The target is human tumor necrosis factor alpha-induced protein 8-like protein 1.

Target sequence: MDTFSTKSLALQAQKKLLSKMASKAVVAVLVDDTSSEVLDELYRATREFTRSRKEAQKMLKNLVKVALKLGLLLRGDQLGGEELALLRRFRHRARCLAMTAVSFHQVDFTFDRRVLAAGLLECRDLLHQAVGPHLTAKSHGRINHVFGHLADCDFLAALYGPAEPYRSHLRRICEGLGRMLDEGSL

Starting binder sequence: SELEETRAAIKRVYGEKKALAAAVRRRGGDDPEGLRRIAELFQELYLLRRRARRLERAERRRRGEQ

Modelled complex:
Amino acid sequence: MDTFSTKSLALQAQKKLLSKMASKAVVAVLVDDTSSEVLDELYRATREFTRSRKEAQKMLKNLVKVALKLGLLLRGDQLGGEELALLRRFRHRARCLAMTAVSFHQVDFTFDRRVLAAGLLECRDLLHQAVGPHLTAKSHGRINHVFGHLADCDFLAALYGPAEPYRSHLRRICEGLGRMLDEGSL
Amino acid sequence: SELEETRAAIKRVYGEKKALAAAVRRRGGDDPEGLRRIAELFQELYLLRRRARRLERAERRRRGEQ
């Protein structure tokens, strides 16, 4: 029985960083119920697609580690004005992309996986630029792994396809994204 | 009404994105600018649909419904 939890993963990753700088703000964001629900559903969709618990856990671990490291950079005031502007662009593009993703789910059969893939790769590039020299090559590799999976056109086609369990996973992801967008937390 | 205007805007934007999506597909999908514009139209559609839902809820409250 699969007991994966984004909250547990985030706490475990935070414990590894505790000897340096524990950040309650970063944990609070990842522990937020709506965000955790979306990421848990993304984990399940990834597990379905890869047919591997280990592959799905790796993707979520990389995502969580990138989020934690970004939070530490922000709390440590390590980003300059240009980098903060790039990060604001990243957040804006990610928010707009979430709207597009939800809209593809809600509206019609004209889903085009290339539209989402292109948007995800743009977000990836902005994140690379914003964090630039502040993160290691290994961390930039984690960014590439996460966005490479999310932007994989075969994964997107499966996720938006008619088959269960993908239909249920996508619905729950989009419901969570919609709540985050309405509440302003995304 | 404002709700009727919003619903009409939804219909127009939906038509526009379908036409653009078809044009991009005919060009073989190698149109990054076209893909970005499709994404922007879907973003606009999301915001219009959200506005319509808010207006529908407000109208139900005026009629004494929940």

Every structure here, and every gain, loss or tie, is computed rather than measured.

## Candidate 1

What happens when L47M puts methionine in the binder's second helix?

Prediction: Affinity is expected to stay about the same. Leu47 rests against the target's Met99, and Met47 does too, while binder Leu35 adds a contact with target Ala118. The two nonpolar side chains appear interchangeable here, and the starting design remains the running best.

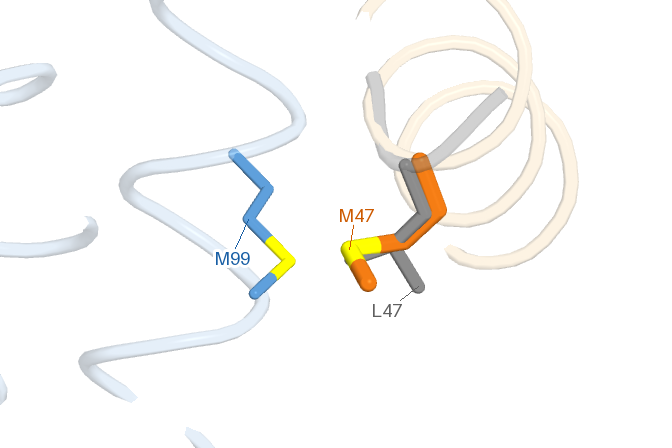
L47M beside target Met99, with the old side chain gray, the new one orange and the target's residues blue. Only one of the repeated predictions is pictured each time, with dashes for its possible hydrogen bonds; the discussion ignores those that don't recur across predictions.

## Candidate 2

How does the binder fare when F42A and Q43N shorten neighboring side chains in helix 2?

Prediction: The pair is favored by the calculation and becomes the running best. Phe42 lay against the target's Thr100, Ser103 and Phe104; Ala42 keeps the Thr100 contact and a backbone hydrogen bond to Ser103. Gln43 touched target Cys96 and Met99, whereas Asn43 keeps Cys96 and hydrogen bonds to the side chain and backbone of Thr100. The shorter amide may be better placed, or alanine may relieve crowding, but neither mutation can be credited alone.

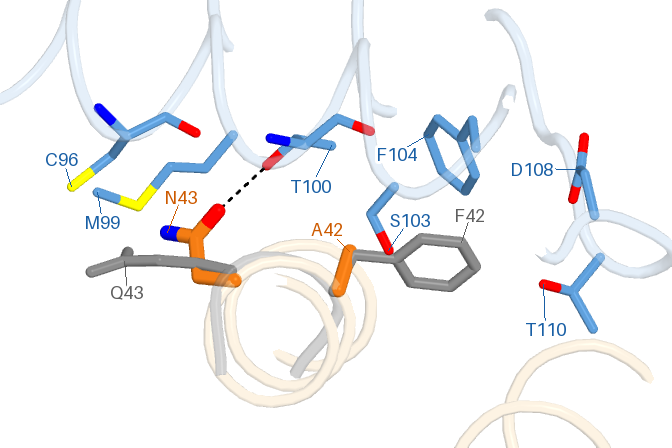
F42A and Q43N with target residues including Cys96, Met99, Thr100, Ser103 and Phe104.

## Candidate 3

R53L trades a positive charge in helix 2 for a nonpolar group. What follows?

Prediction: The calculation is indifferent, so the mutation is not kept. Binder Arg53 only grazes the target's Gln106, and Leu53 finds no lasting partner. There seems to be little to lose at this position in this design.

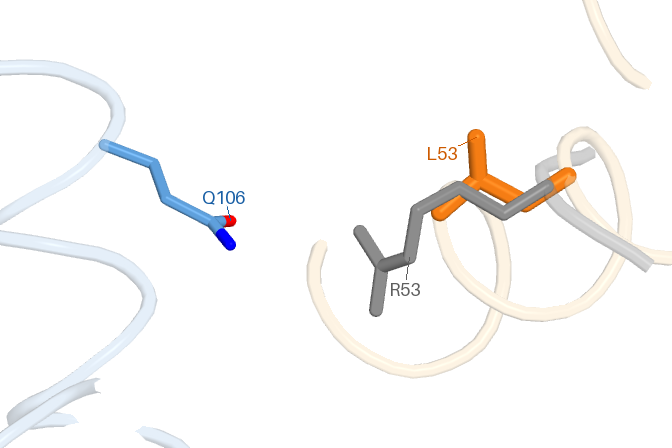
R53L shown with target Gln106.

## Candidate 4

What is the effect of A39E, which adds a negative charge to helix 2?

Prediction: It is expected to enhance affinity. Binder Ala39 hardly reaches the target's Thr100 and Val115. The longer Glu39 settles against both and forms a salt bridge with target Arg93, so it probably helps by filling space as well as pairing opposite charges. A39E joins F42A and Q43N in the running best.

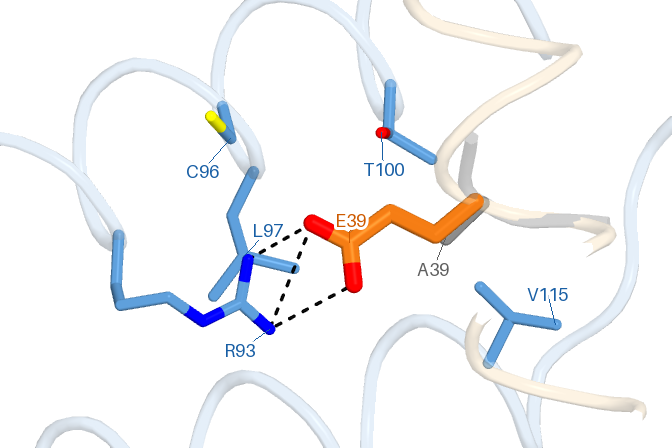
A39E among target Arg93, Cys96, Leu97, Thr100 and Val115.

## Candidate 5

How does R49Q, a shorter and neutral side chain in helix 2, compare with the running best?

Prediction: It is disfavored by the calculation, and Arg49 stays. Arginine lies against the target's Val107, while glutamine only brushes Val107 and Gln106. The long hydrocarbon stretch of arginine may be what suits the valine. Contacts also shift elsewhere, including loss of the salt bridge between binder Arg36 and target Glu122, so the cause may not be purely local.

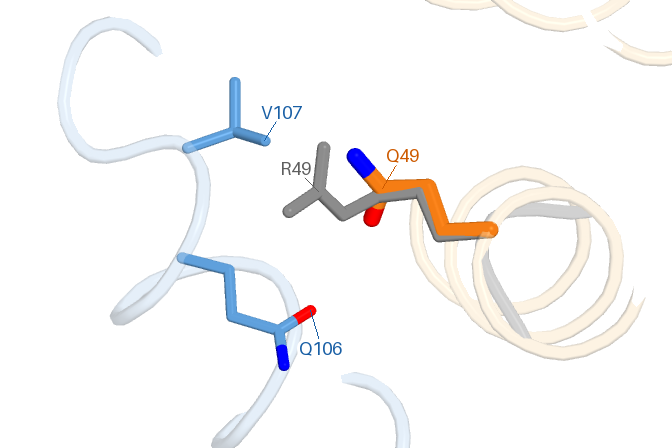
R49Q with target Gln106 and Val107.

## Candidate 6

L35H places a polar ring in helix 2. Which way, if any, does the estimate move?

Prediction: The mutation is expected to reduce affinity slightly and is set aside. His35 contacts the target's Arg114 and Val115, just as Leu35 does. The backbone of binder Gly28 and Gly29 gains hydrogen bonds to Arg114, while binder Glu39 loses touch with Val115. These mixed changes do not clearly explain the small decline.

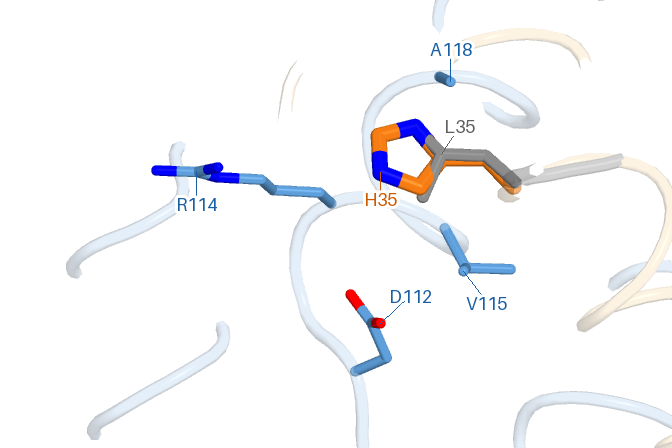
L35H with target Asp112, Arg114, Val115 and Ala118.

## Candidate 7

What does R53S, which gives helix 2 a small polar side chain, do?

Prediction: No appreciable change in affinity is expected. Like leucine before it, Ser53 gives up arginine's faint contact with target Gln106 and makes no stable one of its own. The position appears tolerant at this stage, and the running best keeps Arg53.

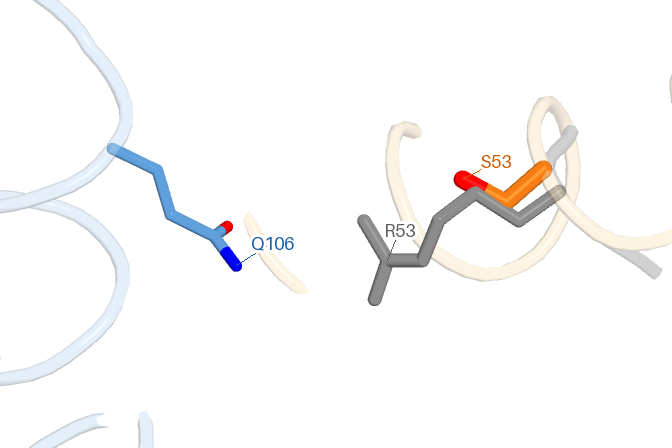
R53S shown with target Gln106.

## Candidate 8

What comes of introducing a large aromatic ring into helix 2 with R50W?

Prediction: The calculation disfavors it, so it is not carried forward. Binder Arg50 forms a salt bridge with the target's Asp182. Trp50 hydrogen bonds to the same aspartate but has no charge to offer it. Losing that attraction is the likely cost, and a new hydrogen bond from binder Arg49 to target Gln106 does not appear to make up for it.

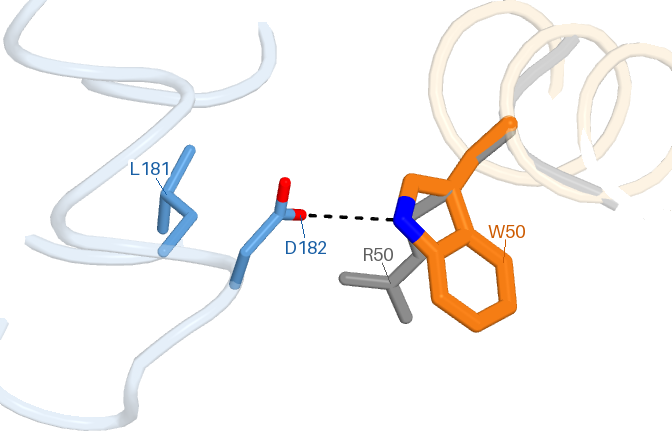
R50W with target Leu181 and Asp182.

## Candidate 9

I38L moves the branch point of a nonpolar side chain in helix 2. What is the result?

Prediction: Computed affinity is essentially unchanged. Ile38 touches the target's Val115, and Leu38 reaches Phe104 as well, while binder Lys17 rearranges its hydrogen bonds around target Ser103 and Thr110. Either isomer seems to suit this nonpolar patch, and an added contact need not bring a gain. Ile38 is retained.

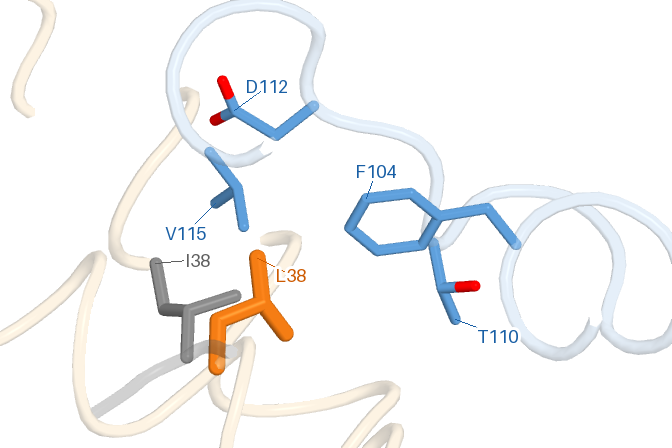
I38L with target Phe104, Thr110, Asp112 and Val115.

## Candidate 10

How does the design respond when K17L removes a charge from the binder's first helix?

Prediction: The mutation is slightly favored by the calculation and enters the running best. Lys17 touched the target's Thr110 and hydrogen bonded to its backbone; Leu17 instead meets target Phe109. Binder Tyr14 and Lys18 also gain contact with that ring, and Tyr14 hydrogen bonds to target Asp108. Covering the phenylalanine may narrowly outweigh the losses, which include binder Arg36's salt bridge with target Glu122.

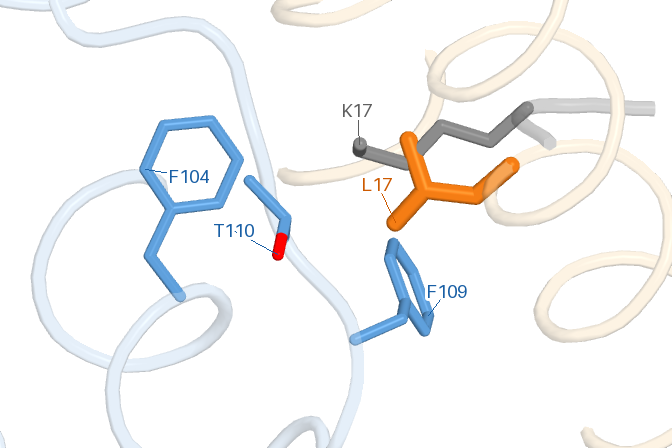
K17L with target Phe104, Phe109 and Thr110.

## Candidate 11

Y46W exchanges one aromatic residue for another in helix 2. How do they compare?

Prediction: The calculation favors neither. Both rings sit against the target's Met99, Val102 and Leu181. Trp46 lacks tyrosine's hydrogen bond to target Asp182 and its backbone bond to Ser103, and binder Arg50 loses its salt bridge to Asp182. The larger ring may compensate through nonpolar burial, though the contacts do not establish this. Tyr46 remains.

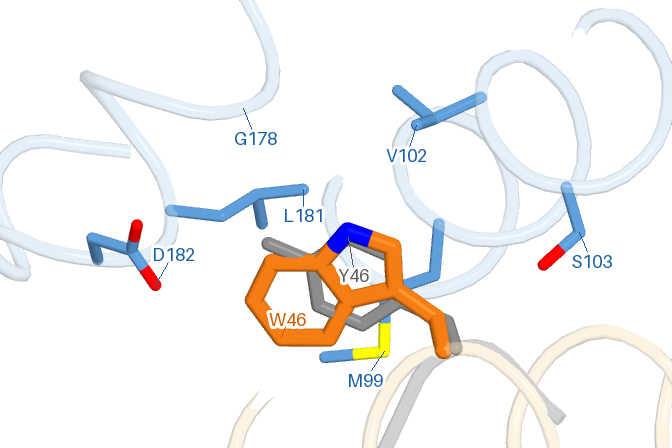
Y46W with target Met99, Val102, Ser103, Gly178, Leu181 and Asp182.

## Candidate 12

What happens when L35Y and L45M replace two leucines in helix 2?

Prediction: Together they are expected to leave affinity about where it was, and neither is kept. Tyr35 preserves contact with the target's Arg114 and Val115 but not Asp112. Met45, like Leu45, only skims target Ser103 and Val107. Meanwhile, target Phe109 loses binder Tyr14 and Leu17 as partners and gains Ala22. The separate effects of the mutations are unknown.

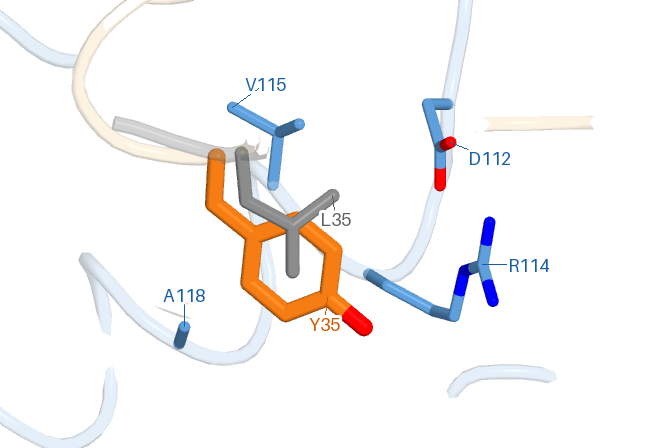
L35Y with target Asp112, Arg114, Val115 and Ala118.

## Candidate 13

A21S in helix 1 and L35E in helix 2 make the binder more polar. What is their joint effect?

Prediction: The pair is neutral in the calculation, leaving the running best as it is. Ala21 contacts the target's Phe109, whereas Ser21 contacts Thr110. Glu35 keeps leucine's contact with target Val115 and forms a salt bridge with Arg114, but it also lies near the negative Asp112. Attraction and repulsion may offset each other, although the serine prevents a clean reading.

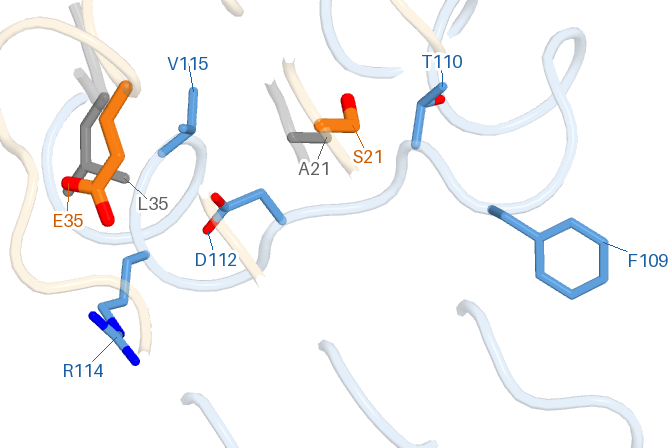
A21S and L35E with target Phe109, Thr110, Asp112, Arg114 and Val115.

## Candidate 14

How does K18M, an uncharged side chain of similar length in helix 1, perform?

Prediction: Affinity is expected to hold roughly steady. Lys18 and Met18 both lean on the target's Phe109, suggesting that lysine's hydrocarbon portion already serves this purpose. Binder Tyr14 and Leu17 lose contact with that ring, while binder Arg25 gains a hydrogen bond to the backbone of target Phe111. The running best keeps Lys18.

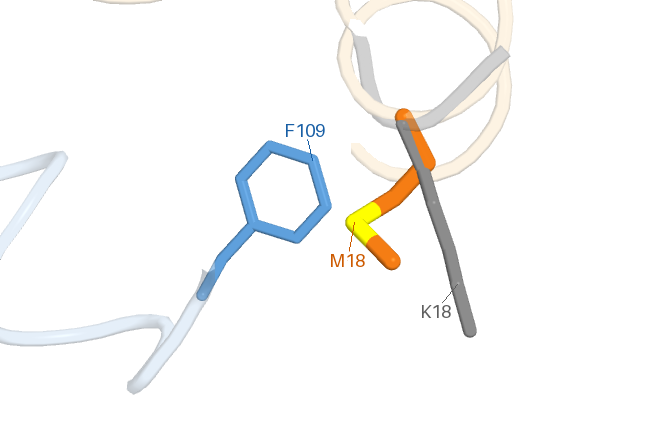
K18M shown with target Phe109.

## Candidate 15

What follows when V24R adds a long, positive side chain to helix 1?

Prediction: This mutation is expected to reduce affinity and is dropped. Val24 scarcely meets the target's Asp112, whereas Arg24 forms a salt bridge with it. However, binder Leu17 and Ala21 part from target Phe109, and binder Tyr14 loses its hydrogen bond to target Asp108. The new ion pair may come at the expense of helix 1's fit, though similar losses accompany neutral candidates, so this explanation is uncertain.

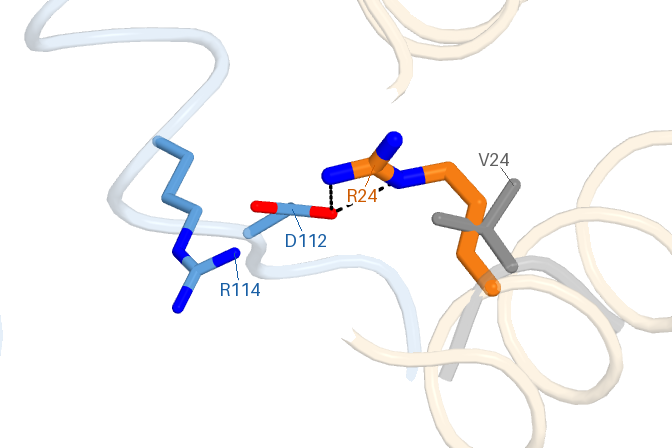
V24R with target Asp112 and Arg114.

## Candidate 16

N43S swaps an amide for a hydroxyl in helix 2. What does the calculation make of it?

Prediction: It comes out about level, and Asn43 stays. Ser43 keeps asparagine's contact with the target's Met99 but loses Cys96 and the hydrogen bond to Thr100. Elsewhere, binder Arg36 regains its salt bridge with target Glu122, while binder Tyr46 and Arg53 lose their polar links to target Asp182. Asparagine's hydrogen bond thus seems dispensable in this setting.

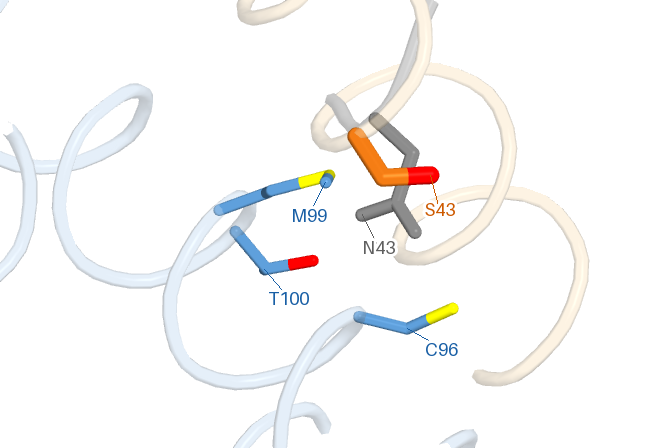
N43S with target Cys96, Met99 and Thr100.

## The overall best

The best design carries K17L, A39E, F42A and Q43N, and the calculation favors it over the start by a large margin.

Final binder sequence: SELEETRAAIKRVYGELKALAAAVRRRGGDDPEGLRRIEELANELYLLRRRARRLERAERRRRGEQ

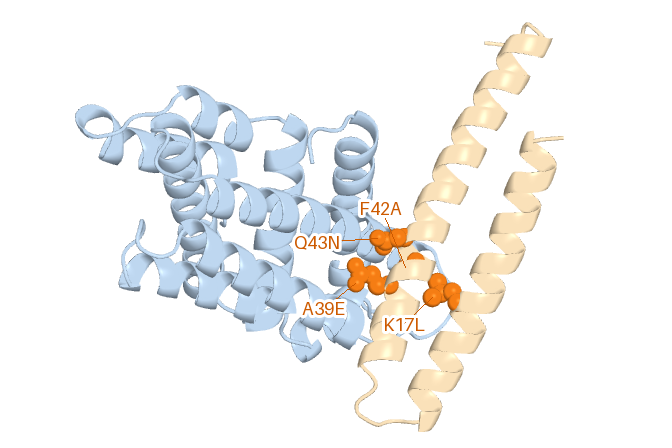
The whole final complex, with the target pale blue, the binder pale orange and the side chains that differ from the start as orange spheres.

## What the target wants from a binder

The predictions favor a second helix that combines nonpolar contact with well-placed charges. At its center, they prefer alanine at binder position 42 with asparagine at 43 over the bulkier original pair, close to target Thr100; serine also serves at 43. Glutamate is preferred to alanine at 39, opposite target Arg93. Arginine is favored at 49, near target Gln106 and Val107, and at 50, opposite target Asp182.

Nonpolar contacts allow some choice in the models. Isoleucine or leucine at binder position 38 meets target Phe104 and Val115, tyrosine or tryptophan at 46 covers target Met99, Val102 and Leu181, and leucine or methionine at 47 adjoins Met99. On helix 1, binder Tyr14, Leu17, Lys18 and Ala21 gather around target Phe109, with a slight preference for leucine over lysine at 17. Binder Arg53 ends up paired with target Asp182, though it was replaceable in the earlier designs that lacked this bridge.

The predictions advise against glutamine at 49, tryptophan at 50, arginine at 24 and, mildly, histidine at 35. A new salt bridge is no guarantee of higher predicted affinity, so each is best judged alongside the nearby charges and the contacts it displaces.